Biochemist: An arginine stands beside a cluster of tyrosines on the strands of our target, a Calx-beta domain-containing protein from a Xanthomonadales bacterium.

The target sequence is: MILRVLTLALTFGGAMLLSSPPLPAQTASFQYDEFGRLTRAEYPRYRVEYQYDANGNLTHRTITSLSSELQFALADVSVTENAGNLTIEVNRSGTTPSDIGVDYRFADLTATNGQDYVGVDGSLSWPGNDPSSRTISIAILADQLPESAEQFTLTLSNPTGGAELGPVTTVTVTILNVDEQIFGNGFED

The starting minibinder, 66 residues long, is: KKFTREELEKLLTEFFNQNPDLSPDEKLEAFDKYANEVLKDIEDSAERAKAMNEMFEIFLEKLPDQ

Predicted starting complex, target first:
């Protein structure tokens, strides 16, 4: 068995090392109680929990579908036209063992992609068990025109890996004119 | 009674053949009932839980990708 694999390795030039050792069919983690009894099995999309009474009888088996929610941190973001760059945060909640992802798309309102900002549609991904946020960087272009604030949107779609979209699936970005600042104390009407 | 992995795989193949049109959530519910029935005569709770979990792993391997 091992010897036959080594004999074929010359033909594949390390291709026999195809994902060796073989990956389990599912990535899994297990928990046991102090008596060595299985209490939890966790997989990318599911968790199974086992409960026992004081006499050691299995009393419950619970299968839970695991999902993450993905959404923008804020529904509305403002940036001045001279900021150069804006980052938009996408949060993951309900961290799971699944690899997950989501697409994002820009849409113009009064701002124009390529003139007022540079936005490139794309995707975000998280490996399993990674609770961290992701960010999308957006170049903000100073156009030097004396105009009112301009806006565009960024929308999440097509979640993968069992992820779901949370309530904030669209962020509206407002690009403010540099001259629109208001002084605090001492401001005159 | 202790099931071999091969025996459990045959049982799960039969399960999927009998339930081809169910959604993944419906298959999960049907699987839960099937596994409880198949394994009901394993008297030791810890052994029954291990067998149930092994069946579940095979179920996940055979579940179509979404």
């Amino acid at each position: 068995m091992i010897l036959r694999v080594l004999t074929l390795a010359l033909t594949f030039g390390g291709a026999m090392l195809l994902s060796s050792p073989p990956l389990p069919a599912q990535t899994a983690s297990f928990q046991y109680d102090e008596f060595g009894r299985l209490t939890r099995a966790e997989y990318p999309r599911y968790r199974v929990e086992y409960q026992y009474d004081a006499n050691g009888n299995l009393t419950h088996r619970t299968i839970t579908s695991l999902s993450s929610e993905l959404q923008f941190a804020l529904a509305d973001v403002s940036v001045t036209e001279n900021a150069g760059n804006l980052t938009i945060e996408v949060n993951r909640s309900g961290t799971t063992p699944s690899d997950i992802g989501v697409d994002y798309r820009f849409a113009d309102l009064t701002a124009t992609n390529g003139q007022d900002y540079v936005g490139v549609d794309g995707s975000l991904s998280w490996p399993g068990n990674d609770p961290s946020s992701r960010t999308i960087s957006i170049a903000i272009l100073a156009d030097q025109l004396p105009e009112s604030a301009e806006q565009f949107t960024l929308t999440l779609s097509n979640p993968t890996g069992g992820a779901e979209l949370g309530p904030v699936t669209t962020v509206t970005v407002t690009i403010l004119n540099v001259d629109e600042q208001i002084f605090g104390n001492g401001f005159e009407d | 009674k202790k099931f071999t992995r091969e025996e459990l795989e045959k049982l799960l193949t039969e399960f999927f053949n009998q339930n081809p049109d169910l959604s993944p959530d419906e298959k999960l519910e049907a699987f839960d009932k099937y596994a409880n029935e198949v394994l009901k005569d394993i008297e030791d709770s810890a052994e029954r839980a291990k067998a149930m979990n092994e069946m579940f792993e095979i179920f996940l391997e055979k579940l179509p990708d979404q």

What kind of evidence do we have?

Structural biologist: The structures are computed rather than measured, as is every verdict on whether a mutation strengthens, weakens or maintains binding. Each design is compared with the parent sequence, meaning the best so far, and mutations are always in the binder.

Biochemist: How do E57D and E61S fare together?

Structural biologist: Both are in helix 3, where E57 touches and hydrogen-bonds to target Y43, and E61 rests on target A25. The pair is disfavored by the calculation, and no reliable pose emerges. Shorter side chains may miss those partners, but I can't separate the two effects.

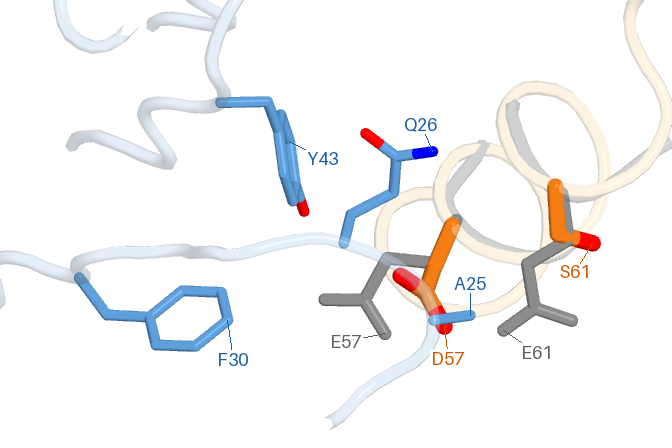
E57D and E61S near target A25, Q26 and Y43, with old side chains gray, new ones orange and target residues blue. Throughout, dashed lines are the polar contacts of just the one model drawn; some don't hold up in repeat predictions, and the text doesn't count them.

Biochemist: What about N53V?

Structural biologist: N53, in helix 3, lies against target L38 and Y50 and hydrogen-bonds to target Y43 and Y50. Valine brings a large predicted loss. The binder can't be placed with confidence, plausibly because valine offers the tyrosine hydroxyls no polar partner.

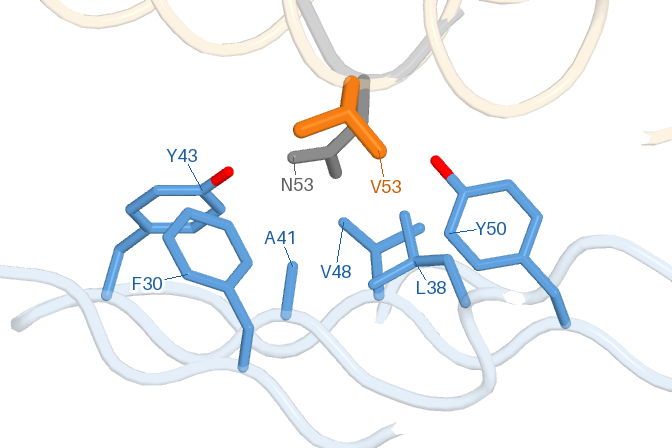
N53V among target L38, Y43 and Y50.

Biochemist: And N53L, closer to asparagine in shape?

Structural biologist: It replaces the same link to target Y43 and Y50, and is far inferior by the score. Its placement is uncertain too. With both nonpolar replacements losing, I infer that hydrogen bonding matters here.

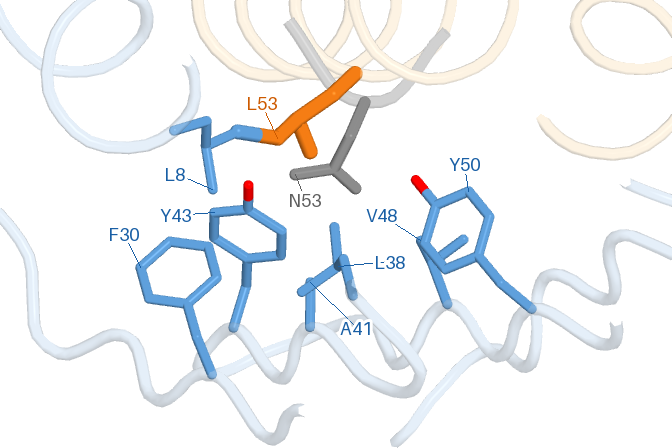
N53L with target F30, L38, Y43 and Y50.

Biochemist: What does F56H do?

Structural biologist: F56 reaches from helix 3 to target Y43, Y46, V48 and I63. With histidine, the design is much less likely to bind, by the model. There is no dependable pose, but a smaller, more polar ring probably suits this greasy patch poorly.

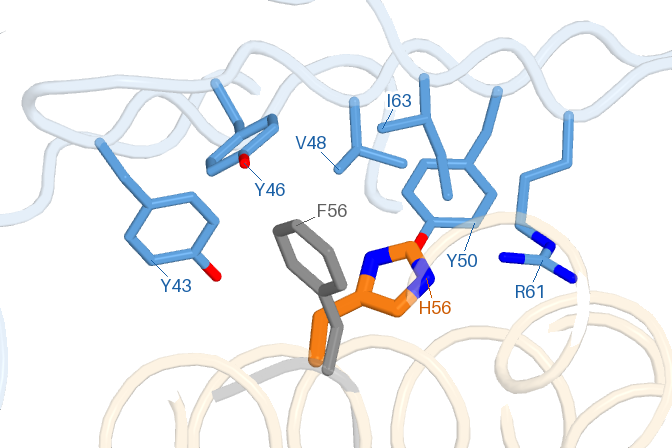
F56H facing target Y43, Y46, V48 and I63.

Biochemist: Suppose we combine L28A and E57D?

Structural biologist: L28, in helix 2, leans on target Y46 and I63, while E57 bonds to target Y43. The combination is computed to be strongly unfavorable, and its contacts are unresolved. Alanine presumably gives up hydrophobic packing, although neither mutation is isolated.

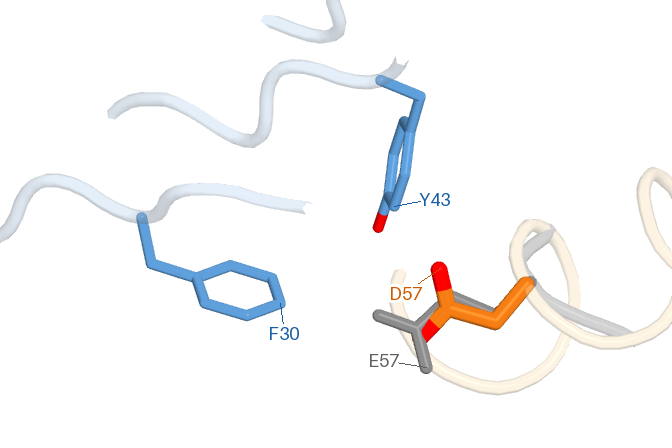
E57D beside target F30 and Y43.

Biochemist: How about F56Y, which adds a hydroxyl?

Structural biologist: The parent's ring nestles among target Y43, Y46, V48 and I63. The calculation heavily disfavors tyrosine and yields no trustworthy arrangement. Burying a hydroxyl without a partner is costly, so this result and the histidine one both suggest a patch that wants a nonpolar ring.

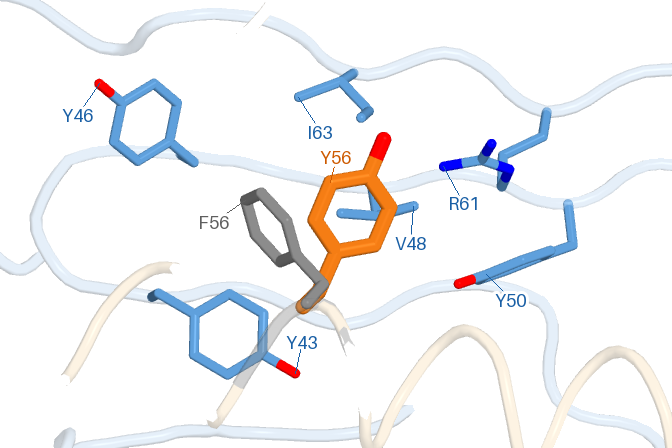
F56Y amid target Y43, Y46, V48 and I63.

Biochemist: What happens with D32Q and E61V?

Structural biologist: D32, in helix 2, forms a salt bridge with the target's arginine, R61, and E61 touches target A25. The result is a predicted loss, with no clear docking. Neutral glutamine can't keep the charge pair, which may be the cause, though valine could contribute.

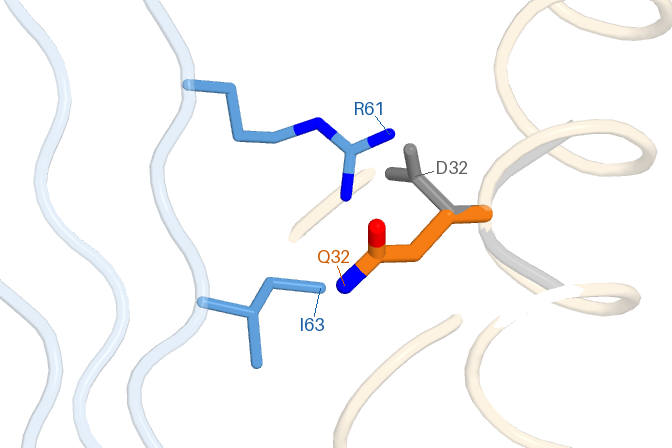
D32Q next to target R61 and I63.

Biochemist: And S45A with N53D?

Structural biologist: S45, in helix 3, fits against target Y52, N57 and L58 and hydrogen-bonds to the backbone of that leucine. N53 bonds to target Y43 and Y50. By the score this design is far inferior, and its pose is doubtful. Alanine lacks the hydroxyl and aspartate lacks the amide's hydrogen-bond donor, so either could be responsible.

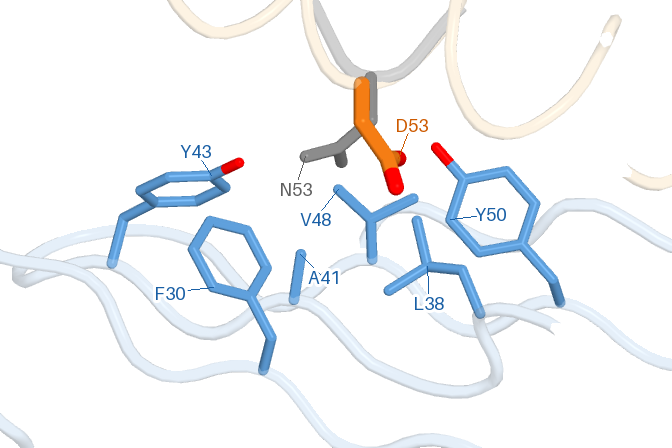
N53D near target L38, Y43 and Y50.

Biochemist: What does S45W do on its own?

Structural biologist: It replaces the serine tucked against the target loop at N57 and L58. The predicted loss is large. Without a settled pose I can only infer that tryptophan is too bulky and forfeits the serine's bond to the backbone.

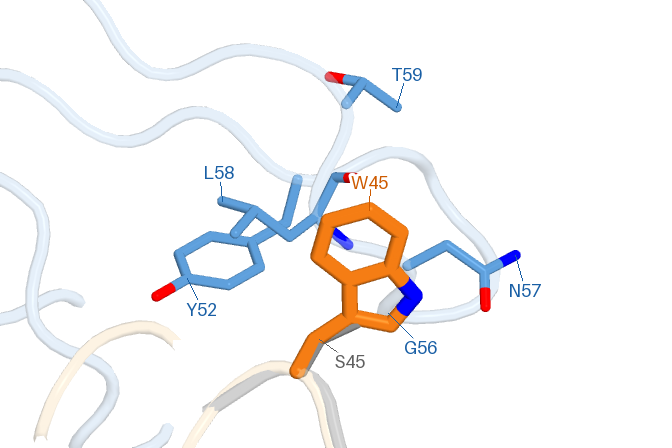
S45W by target Y52, N57 and L58.

Biochemist: And next door, A46Y?

Structural biologist: Binder A46 touches target R37. Tyrosine there is computed to be unfavorable. No convincing complex results, so the contacts don't tell us why.

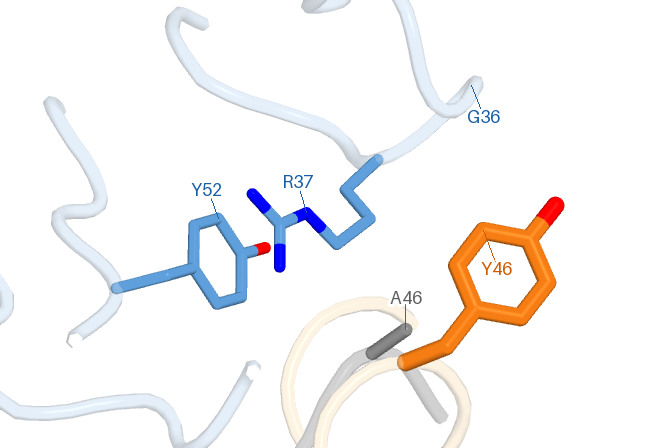
A46Y with target G36, R37 and Y52.

Biochemist: How do N36F and L60W come out?

Structural biologist: N36, in helix 2, hydrogen-bonds to target R61, and L60, in helix 3, lies on target Y43 and Y46. The model makes this design much less likely to bind and can't position it reliably. A lost polar bond, crowding by the larger rings, or both could explain it.

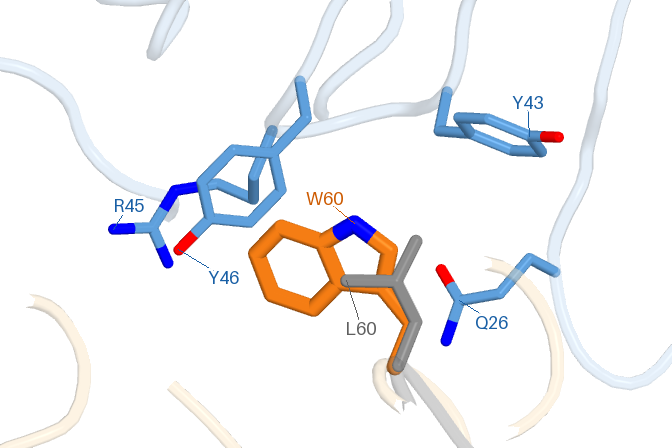
L60W near target Q26, Y43 and Y46.

Biochemist: What about M52F?

Structural biologist: M52, in helix 3, rests against target R61. Phenylalanine is strongly favored by the calculation, and this design becomes the parent sequence. The ring keeps that contact and also reaches target Y50 and I63. A broad, rigid face probably fills the space better than flexible methionine, enough to outweigh binder N53 losing its hydrogen bond to target Y50.

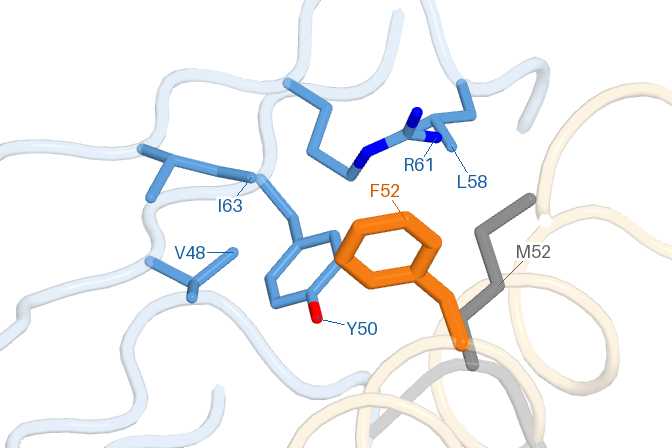
M52F among target Y50, R61 and I63.

Biochemist: On that parent, what does A49M do?

Structural biologist: A49, a helical turn from binder F52, sits on target Y50. Methionine causes a large predicted loss and leaves the pose undetermined. The helix may lie too close to the tyrosine to admit a long side chain.

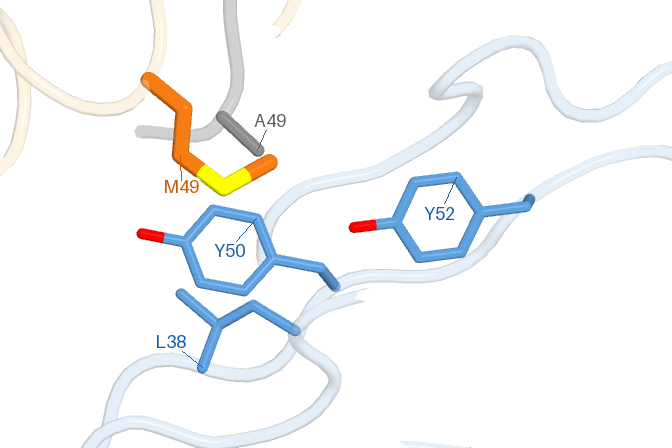
A49M beside target L38, Y50 and Y52.

Biochemist: And N53E?

Structural biologist: In this parent, N53 touches target L38 and bonds to target Y43. Glutamate is about level by the score, so the parent sequence stays. It contacts target L38, Y43 and Y50 and hydrogen-bonds to both tyrosines. However, binder E57 loses its bond to target Y43, binder F52 leaves target Y50, and binder A46 leaves target R37. The gains and losses seem to cancel.

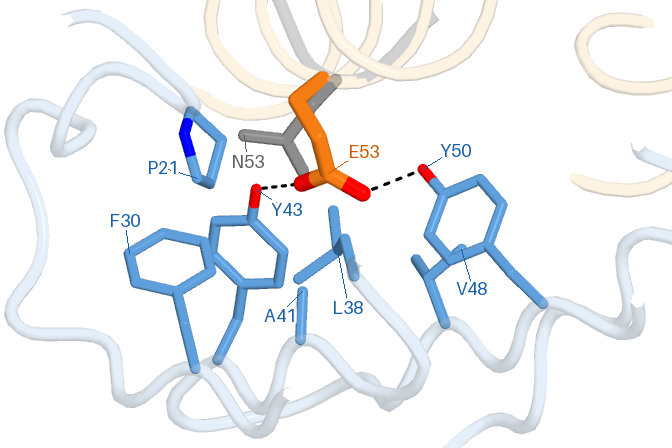
N53E facing target L38, Y43 and Y50.

Biochemist: What if N53E comes with N36D?

Structural biologist: N53 starts with those same contacts, and N36 with its hydrogen bond to target R61. The pair gives a predicted gain, and both enter the parent sequence. D36 forms a salt bridge with target R61, while E53 bonds to target Y43 and Y50 and reaches target F30. The same neighboring contacts are lost as with N53E alone, but binder D25 now touches target S93 and bonds to the backbone of target G94. Since N53E alone is neutral, the added charge pair is the likely cause, though it may depend on E53.

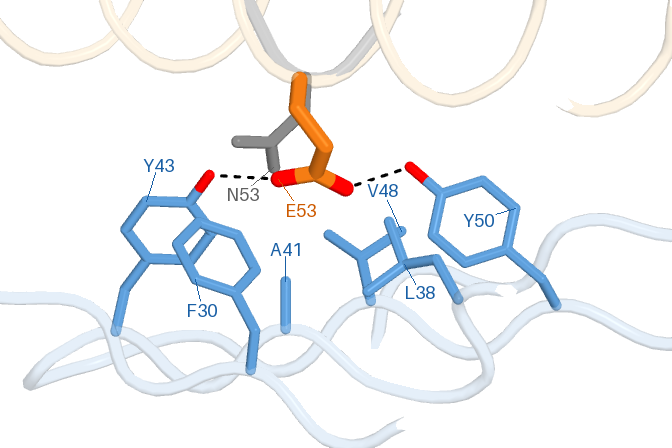
N53E with target F30, L38, Y43 and Y50.

Biochemist: How does S23N fare?

Structural biologist: S23, in the loop before helix 2, has no consistent contact with the target. Asparagine is superior by the score and is carried forward. It hydrogen-bonds to target S133 and the backbone of target P131, so the longer amide probably spans a gap that serine can't.

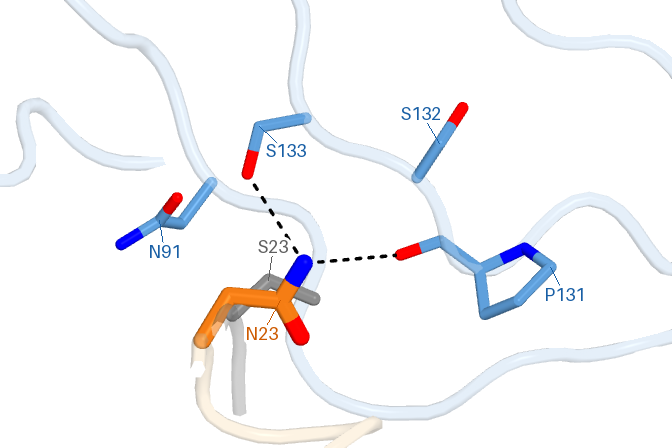
S23N near target P131, S132 and S133.

Biochemist: What does F52M do in this background?

Structural biologist: F52 now lies against target V48, R61 and I63. Restoring methionine is computed to be highly unfavorable, and the binder no longer has a well-defined placement. The added polar contacts apparently can't substitute for the ring's packing.

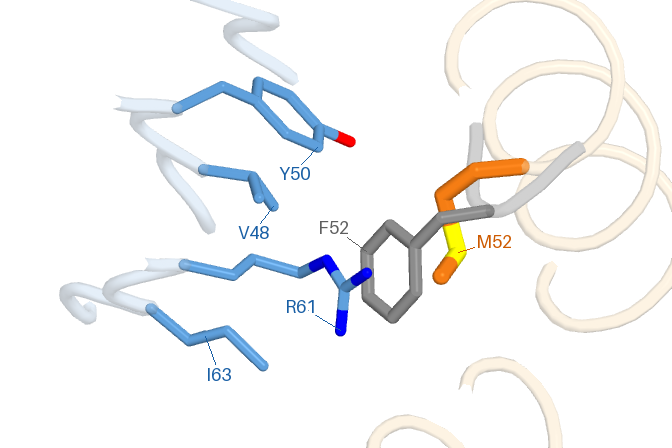
F52M amid target V48, R61 and I63.

Biochemist: And D25E?

Structural biologist: D25, early in helix 2, fits against target S93, G94 and P131. It hydrogen-bonds to the backbone of target G94 and T95, and to that threonine's side chain. The calculation disfavors glutamate. The pose shifts, E25 makes no lasting contact, and binder P24 parts from target N91. The charge is unchanged, so the extra methylene probably spoils the fit.

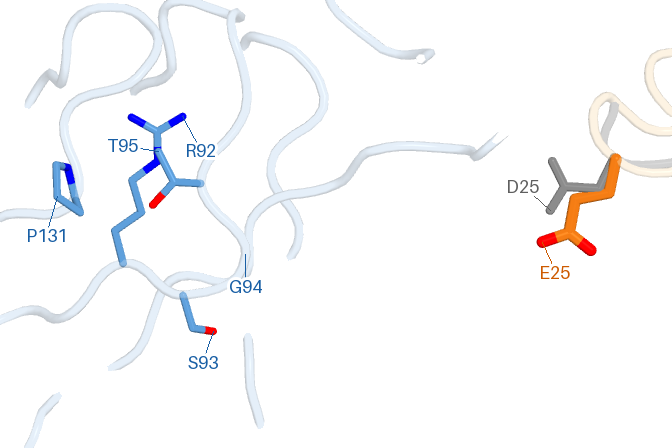
D25E beside target S93, G94, T95 and P131.

Biochemist: Which design is best overall?

Structural biologist: The one carrying S23N, N36D, M52F and N53E. It is far more likely to bind than the start, by the model, and its interface is confidently predicted.

Its sequence is: KKFTREELEKLLTEFFNQNPDLNPDEKLEAFDKYADEVLKDIEDSAERAKAFEEMFEIFLEKLPDQ

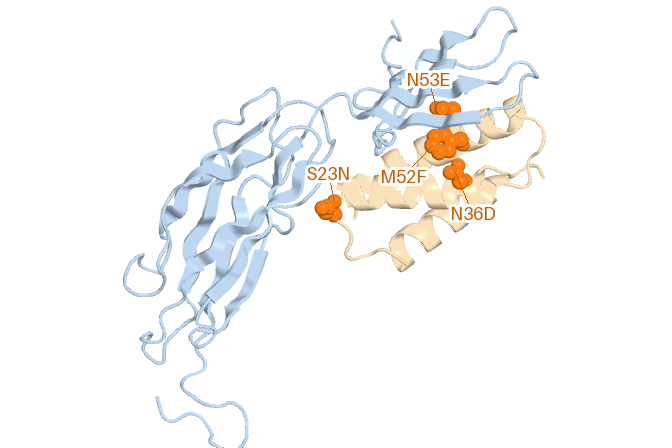
The whole final complex, with the target pale blue, the binder pale orange and side chains that differ from the start as orange spheres.

Biochemist: So what does this target want from a binder?

Structural biologist: The predictions favor a nonpolar core on the target's strands. Binder F52 covers target V48, R61 and I63, and is the best-supported choice, because adding the ring and removing it have large, opposite effects. Binder F56 extends that surface to target Y43 and Y46, flanked by binder L28 and L60.

Around the core, they favor polar groups of the proper reach. Binder D32 and D36 pair with target R61, and glutamate or asparagine at binder position 53 bonds to the tyrosine hydroxyls. Binder N23, D25 and S45 hold the backbone of target loops. The case for L28, D32, D36 and L60 is less direct, since those positions change only in paired mutations.

On the binder, the predictions argue against polar rings at 56, valine or leucine at 53, bulky residues at 45, 46 or 49, and a longer acid at 25.